Mutating a minibinder against a bacterial two-component regulator

The target was a bacterial two-component transcriptional regulator of the winged helix family. Its binding site was a mostly helical surface, with a hydrophobic patch bordered by polar and charged side chains.

Target sequence: MARILIVDDEQRMLQLMKLYLTPYGHTCHLVDSAEKAIEIVKTVPIDIALLDVMMPEMDGWTLCENIRRIADFPIIMVTARNQMEDVVRGRTVGADDYVAKPIHEGELLGRIELLIGREKREQYTFHGLHYDAKGYDCSFDEQKILLTKTEFQLLGKLLASVNRILSREQLVRSLWSDDQSIEPRTIDSHMRHLREKLRRSGFPIDEYLETVRGVGYRLLEQTKDS

The 86-residue starting minibinder: MEEFEEEFEELIDQFKDYLDPDDPLLLQILRYFLRRLEEIVADGDDGKDSEKRFKELYRELEEVFEELLAENGGSRRRRRRRRRRR

The predicted pose of the binder on its target:
């Protein structure tokens, strides 16, 4: 069961997506504006959001950026068309996936389940890097990598959010449970140390971990030139 | 089977004058409900389980129509305070 935020200024679309998702045990929060969407994100626990791109006053891309400043749950963009420009822009603003209209029930459900399932994993394997959240263990090529608690949590967050940009503000909030936004540069120092430790292990971290200038960090499933 | 289909058609007819028949989103909504109805019929369960599932589906469709009509009419009283709640 997931708590799903659905944002679309068209009521018929809100109802259609609710019909598709509610029978599978999901709770839907339907809003028809970007302003209401931000209010929900601040006050209600949300596991995933579906954002329509074309809305009056604030488009869905801008809304995605604004949500990413305060939350790190997966976001699927709902677009009128599946074009390469939308894919590139979605990755830039921190969206995790996109779906083109007309919305199909099976496709929507499958994309939601994939993203939610990734967020709940306790173990990750990433190009030979092995991570066990319960065991507090990280290795590459069967060699253990000794990480600080913060470095371990940062790596876990990146692995849970592959291809998704994580802002410094998101990382601060998720790692310390309390909002400590006064220390965003602390994240940069921990990230630098994490990179160095992974580099020393032989894992090619610089091929996969991207610093998105002015926004945050992203772990890419494929190298930057793919 | 035919009884359920007739009840759905009657519900659709109640709202037909208020809904655009060429609206592709409305058509997707209607196809969803028709597919769910076909699933209830095809399962071939005992009549009690099928009737319960049908009544829930019927109520869902009714609620969707009322929500859509509220958007069209603005301040329309869409909450049917039906005294038939029994």
């Amino acid at each position: 069961m997931a708590r799903i935020l659905i944002v679309d200024d068209e009521q018929r679309m809100l109802q259609l997506m609710k019909l598709y998702l509610t029978p599978y045990g999901h709770t839907c929060h339907l809003v028809d504006s970007a302003e209401k969407a931000i209010e929900i994100v601040k006050t209600v626990p949300i596991d995933i959001a579906l954002l329509d791109v074309m809305m009056p006053e604030m488009d869905g891309w801008t809304l995605c950026e604004n949500i990413r400043r305060i939350a790190d749950f997966p976001i699927i963009m709902v677009t009128a068309r599946n074009q390469m420009e939308d894919v590139v822009r979605g990755r830039t603003v921190g969206a995790d996936d996109y779906v083109a209209k007309p919305i199909h029930e099976g496709e929507l459900l499958g994309r939601i389940e994939l993203l939610i399932g990734r967020e709940k994993r306790e173990q990750y394997t990433f190009h030979g890097l092995h991570y066990d959240a319960k065991g507090y263990d990280c290795s590459f090529d069967e060699q253990k990598i000794l990480l600080t608690k913060t470095e371990f949590q940062l790596l876990g967050k990146l692995l849970a959010s592959v291809n998704r940009i994580l802002s410094r503000e998101q990382l601060v909030r998720s790692l310390w449970s309390d909002d400590q936004s006064i220390e965003p540069r602390t994240i940069d120092s921990h990230m630098r140390h994490l990179r160095e430790k992974l580099r020393r292990s032989g894992f090619p971290i610089d091929e996969y971990l991207e610093t998105v200038r002015g926004v945050g960090y992203r772990l890419l499933e494929q190298t930057k030139d793919s | 089977m035919e009884e359920f289909e007739e009840e759905f058609e009657e519900l659709i007819d109640q709202f037909k004058d208020y809904l655009d028949p060429d609206d592709p989103l409305l058509l997707q909504i209607l196809r969803y409900f028709l597919r769910r109805l076909e699933e209830i019929v095809a399962d071939g369960d005992d009549g009690k389980d099928s009737e319960k599932r049908f009544k829930e589906l019927y109520r869902e469709l009714e609620e969707v129509f009322e929500e859509l009509l509220a958007e069209n009419g603005g301040s329309r009283r869409r909450r049917r305070r039906r005294r038939r709640r029994r």

All structures were predicted by computer, and all outcomes were calculated from their interfaces rather than measured.

At the start, L25, Q28, I29, Y32 and F33 on binder helix 2 covered the target's M13, L16, L19 and Y20, while helix 3 lay along its Q11, R12 and Q15. Salt bridges joined binder D23 to target R12 and binder R35 to target E105. Each variant was compared with its parent, the best design so far.

The first variant, V64S with L68K, was far less likely to bind, by the model, and had no reliable placement. V64 had rested on the target's Q15 and L19, and L68 on its Q11 and R12. Serine offered less nonpolar surface, and lysine may have been repelled by the arginine.

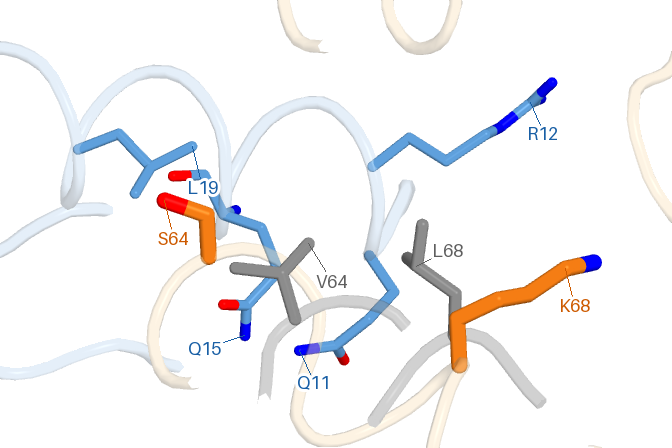
V64S and L68K overlaid on the parent's pose near target Q11, R12, Q15 and L19, with old side chains gray, new ones orange and target residues blue. Dashes in these pictures mark polar contacts in a single prediction; the text follows the consensus of the predictions, so the two can differ.

With D23S, I29M and E71L, computed binding fell sharply, and no convincing complex emerged. The mutations removed a salt bridge to target R12 and altered side chains touching its L16, L19 and Q11. Any of these could have been responsible.

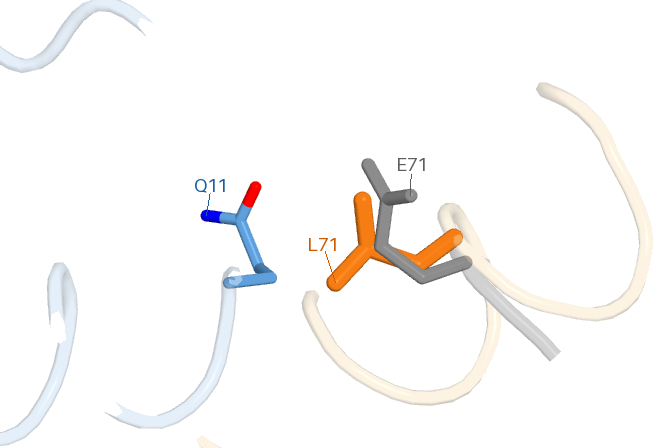
E71L overlaid on the parent's pose beside target Q11.

The combination of L26D, V64T and N72Y outperformed the start in silico and became the parent. Two previously idle positions reached target R12, D26 through a salt bridge and Y72 through packing. T64 kept contact with target Q15 but left L19. Closer engagement of the arginine plausibly drove the gain, although no mutation was tested alone.

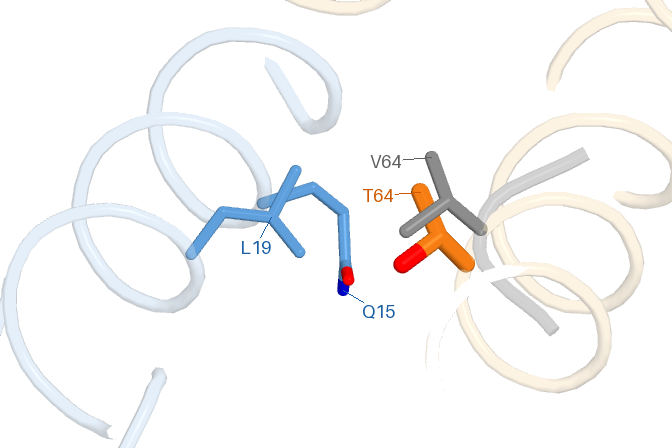
V64T with target Q15 and L19.

E67L and Y72H left computed binding about level, so the parent stayed. L67 touched target Q11 as well as Q15, whereas H72 lost the tyrosine's contact with target R12. The binder also shifted, pairing its E63 with target K18 but bringing its E71 near the like-charged target E10. Gains and losses may have cancelled.

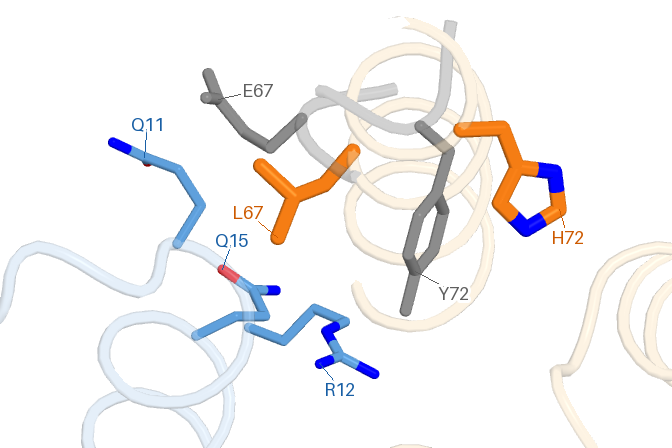
E67L and Y72H with target Q11, R12 and Q15.

A variant carrying L25V, R36V and L68V greatly underperformed in silico and could not be placed with confidence. L25 had nestled among the target's E10, R12, M13 and L16, which a shorter valine might not reach. R36 had only grazed target P23 and L68 had met target Q11, R12 and Q15, but the three effects were not separated.

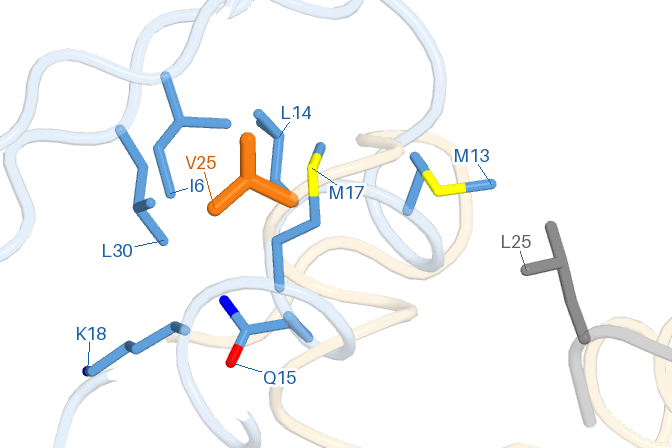
L25V overlaid on the parent's pose, with target residues including M13, L14 and Q15.

Y32D and F33D made the modelled interaction much weaker, leaving its geometry uncertain. Both rings had covered target L19, and Y32 had also touched target Y20. Aspartates were probably poor replacements because burying a charge against nonpolar groups costs it its hydration.

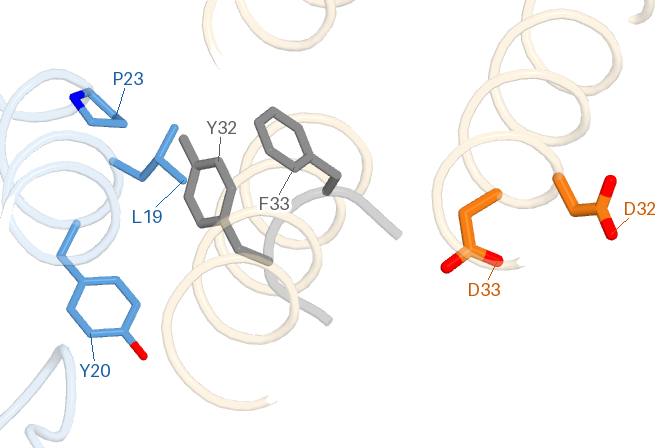
Y32D and F33D overlaid on the parent's pose near target L19, Y20 and P23.

Together, D23F, I29D and E60Q were expected to reduce affinity greatly, and gave no dependable structure. D23F removed a charge partner of target R12, while I29D put a carboxylate where isoleucine had met target L16. Both seemed harsher than the change at E60, which had lain against target L19.

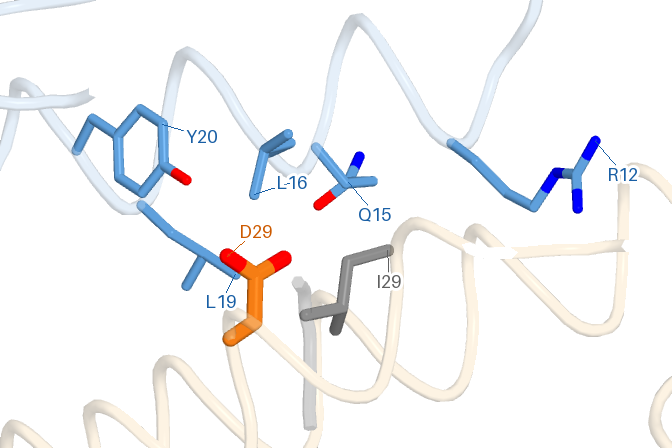
I29D overlaid on the parent's pose near target R12, L16 and L19.

Computed binding went down with Y32F and R36K. F32 still covered target L19 and Y20 but, lacking a hydroxyl, lost the hydrogen bond to the L19 backbone. Since position 36 only brushed the target before and after, that bond was the likelier cause.

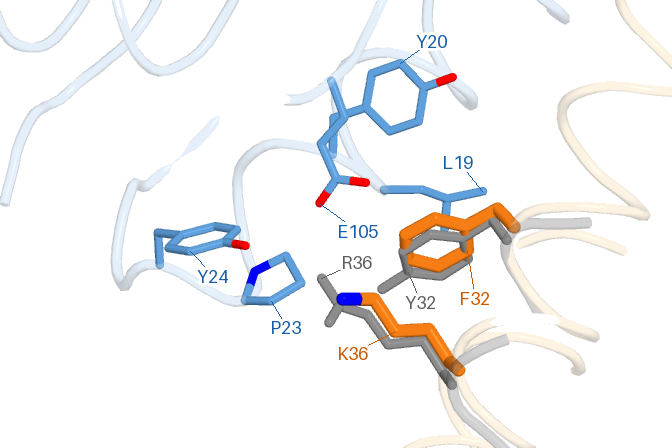
Y32F and R36K with target L19, Y20, P23 and E105.

The I29Q and E67L variant underperformed in silico. In a shifted pose, Q29 hydrogen-bonded to target R12 but gave up packing on L16, while L67 spread across the target's Q11, R12 and Q15. E67L had already appeared in a neutral variant, suggesting that the new polar bonds at position 29 did not repay the lost hydrophobic contact.

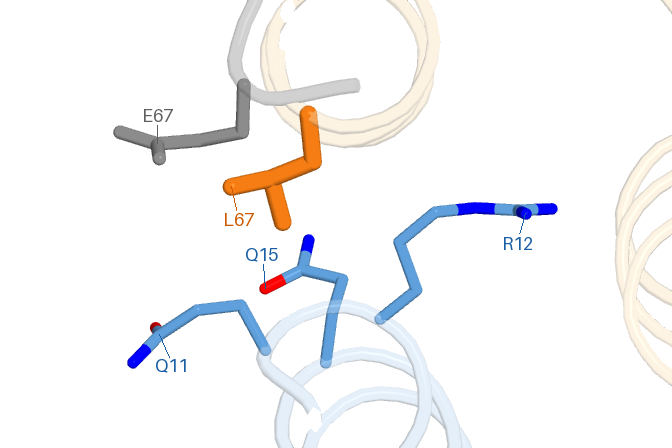
E67L near target Q11, R12 and Q15, with the parent overlaid on the variant's pose.

E67I and E71H strengthened the modelled interaction, and both were carried forward. Where E67 had touched only target Q15, I67 also reached Q11 and R12. H71 exchanged the glutamate's contact with target Q11 for packing and a hydrogen bond with R12. Binder E63 and T64 gained hydrogen bonds to target Q15, and E63 a salt bridge to target K18. These additions apparently outweighed packing lost by binder I29 and L68.

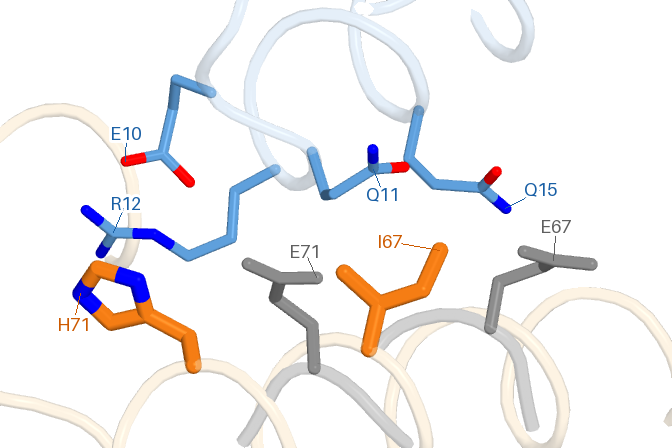
E67I and E71H with target E10, Q11, R12 and Q15.

With L68Y and H71Y, the design was about as likely to bind as before, by the model, and the parent was retained. Y68 leaned more fully on target R12, but Y71 left that arginine to hydrogen-bond with the backbone of target Q11, seemingly an even trade.

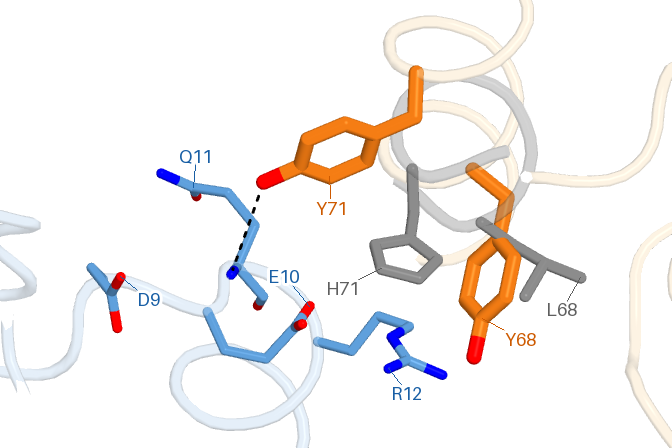
L68Y and H71Y with target E10, Q11 and R12.

E60N and T64A made little difference to computed binding and were not kept. A64 lost threonine's hydrogen bond to target Q15, while N60 gained a backbone hydrogen bond to that glutamine and still touched target L19. The threonine's bond thus appeared dispensable, or at least replaceable.

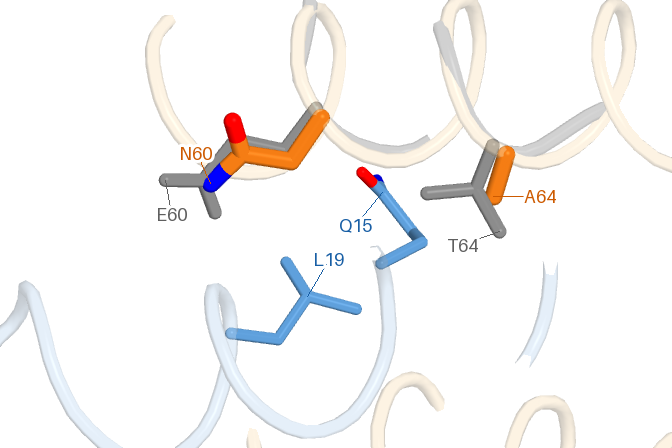
E60N and T64A with target Q15 and L19.

Introducing D23N, D26M and R36L sent computed binding far down, with no trustworthy arrangement of the chains. Both aspartates had formed salt bridges with target R12, whereas R36 had scarcely reached target P23. Removing the two negative charges was the most plausible explanation.

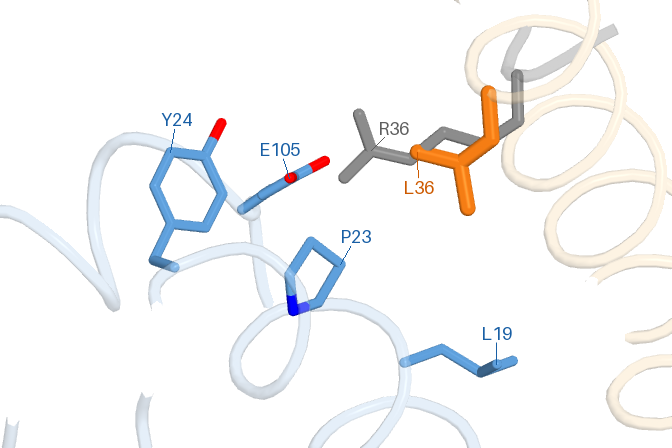
R36L overlaid on the parent's pose near target L19, P23 and E105.

Q28W, Y32L and I67H made binding much less likely, by the model, and left the pose unresolved. Q28 had hydrogen-bonded to target Y20 and the I103 backbone, and Y32 to the backbone of target L19. Bulky tryptophan probably fitted poorly, leucine had no hydroxyl to offer, and histidine may have disturbed the packing made by I67.

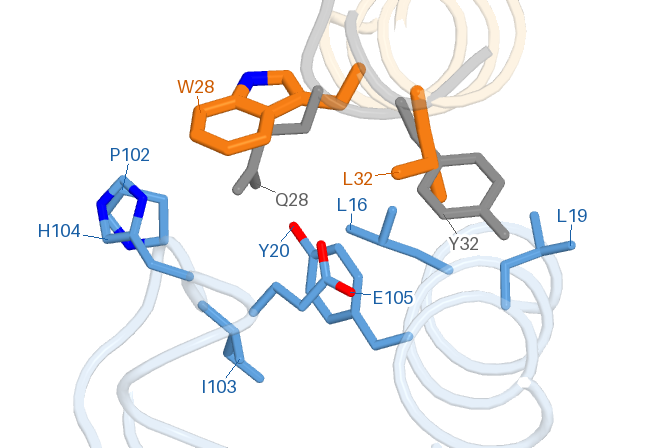
Q28W and Y32L with target L16, L19, Y20 and I103.

The pair I29L and L68V was expected to enhance affinity and became the new parent. L29 kept contact with target L16 and added R12, while V68 settled against that arginine, which L68 had only skimmed. Side-chain shape seemed to matter here. The result also cast more suspicion on L25V in the earlier variant containing L68V, although the parents differed.

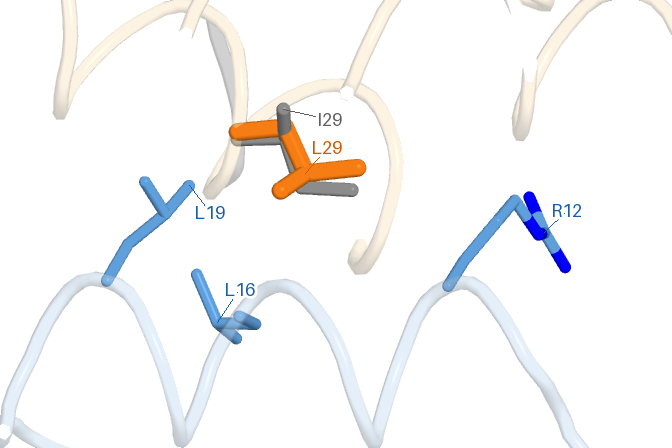
I29L with target R12, L16 and L19.

After Q28F and I67S, the modelled interaction became far weaker and lacked a well-defined pose. Phenylalanine could not reproduce the glutamine's hydrogen bond to the backbone of target I103, and serine was probably too small to span the target's Q11, R12 and Q15.

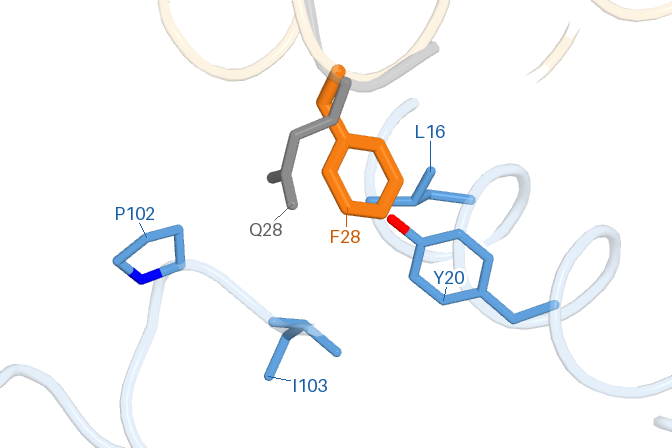
Q28F overlaid on the parent's pose near target L16, Y20, P102 and I103.

F33A with V68I underperformed by a wide margin in silico. A33 no longer reached target L19, and binder E63 lost its packing on target Q15, while I68 still touched target R12. Because position 68 had accepted leucine, tyrosine and valine, the missing ring was the stronger suspect.

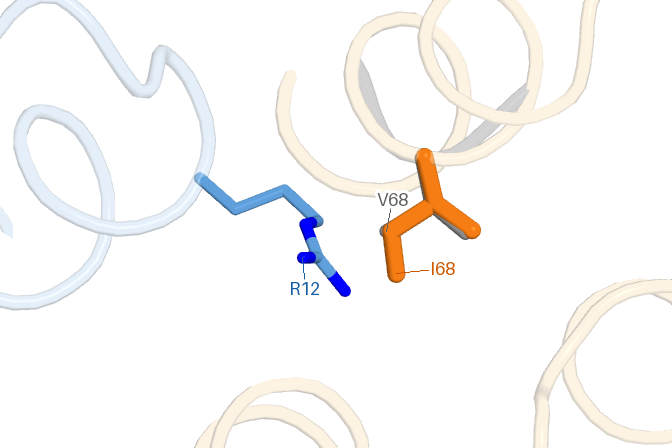
V68I with target R12.

For D26R, L29A and F33Y, computed binding dropped steeply, and the binder found no assured position. D26R turned a partner of target R12 into a like charge, L29A trimmed a side chain touching target R12 and L16, and F33Y added a hydroxyl near target L19. Each may have contributed.

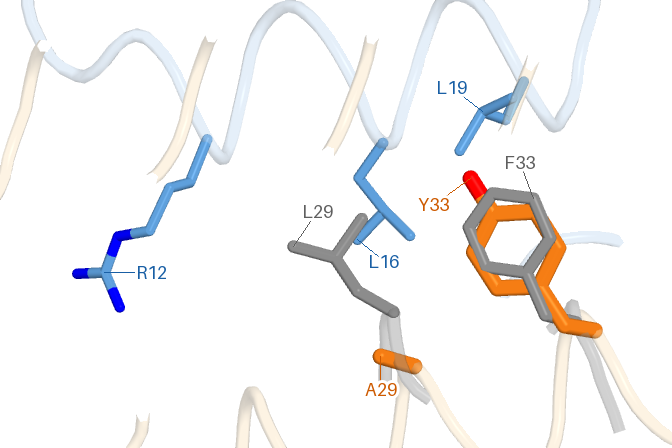
L29A and F33Y overlaid on the parent's pose near target R12, L16 and L19.

The best design overall carried L26D, I29L, V64T, E67I, L68V, E71H and N72Y. It far outperformed the start in silico, and its interface was predicted with confidence.

Final sequence: MEEFEEEFEELIDQFKDYLDPDDPLDLQLLRYFLRRLEEIVADGDDGKDSEKRFKELYRELEETFEIVLAHYGGSRRRRRRRRRRR

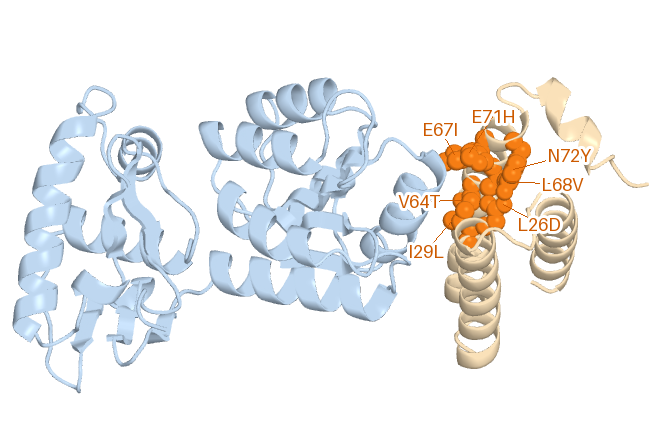
The final complex, with the target pale blue, the binder pale orange and side chains that differ from the start as orange spheres.

The predictions favored a binder that surrounded target R12 with acidic side chains at positions 23 and 26, nonpolar ones at 67 and 68, and a hydrogen-bonding histidine at 71. Over the target's hydrophobic patch, they favored leucines at 25 and 29 and aromatic rings at 32 and 33, with binder Q28 and Y32 bonding to the target backbone. Positions 60, 64, 68 and 71 allowed some variety. The changes to avoid, as inferred from combined mutations, were removing the acids or adding positive charge near target R12, putting polar groups at 29 or charges at 32 and 33, shrinking 25 or 33, and giving up the hydrogen bonds from 28 and 32.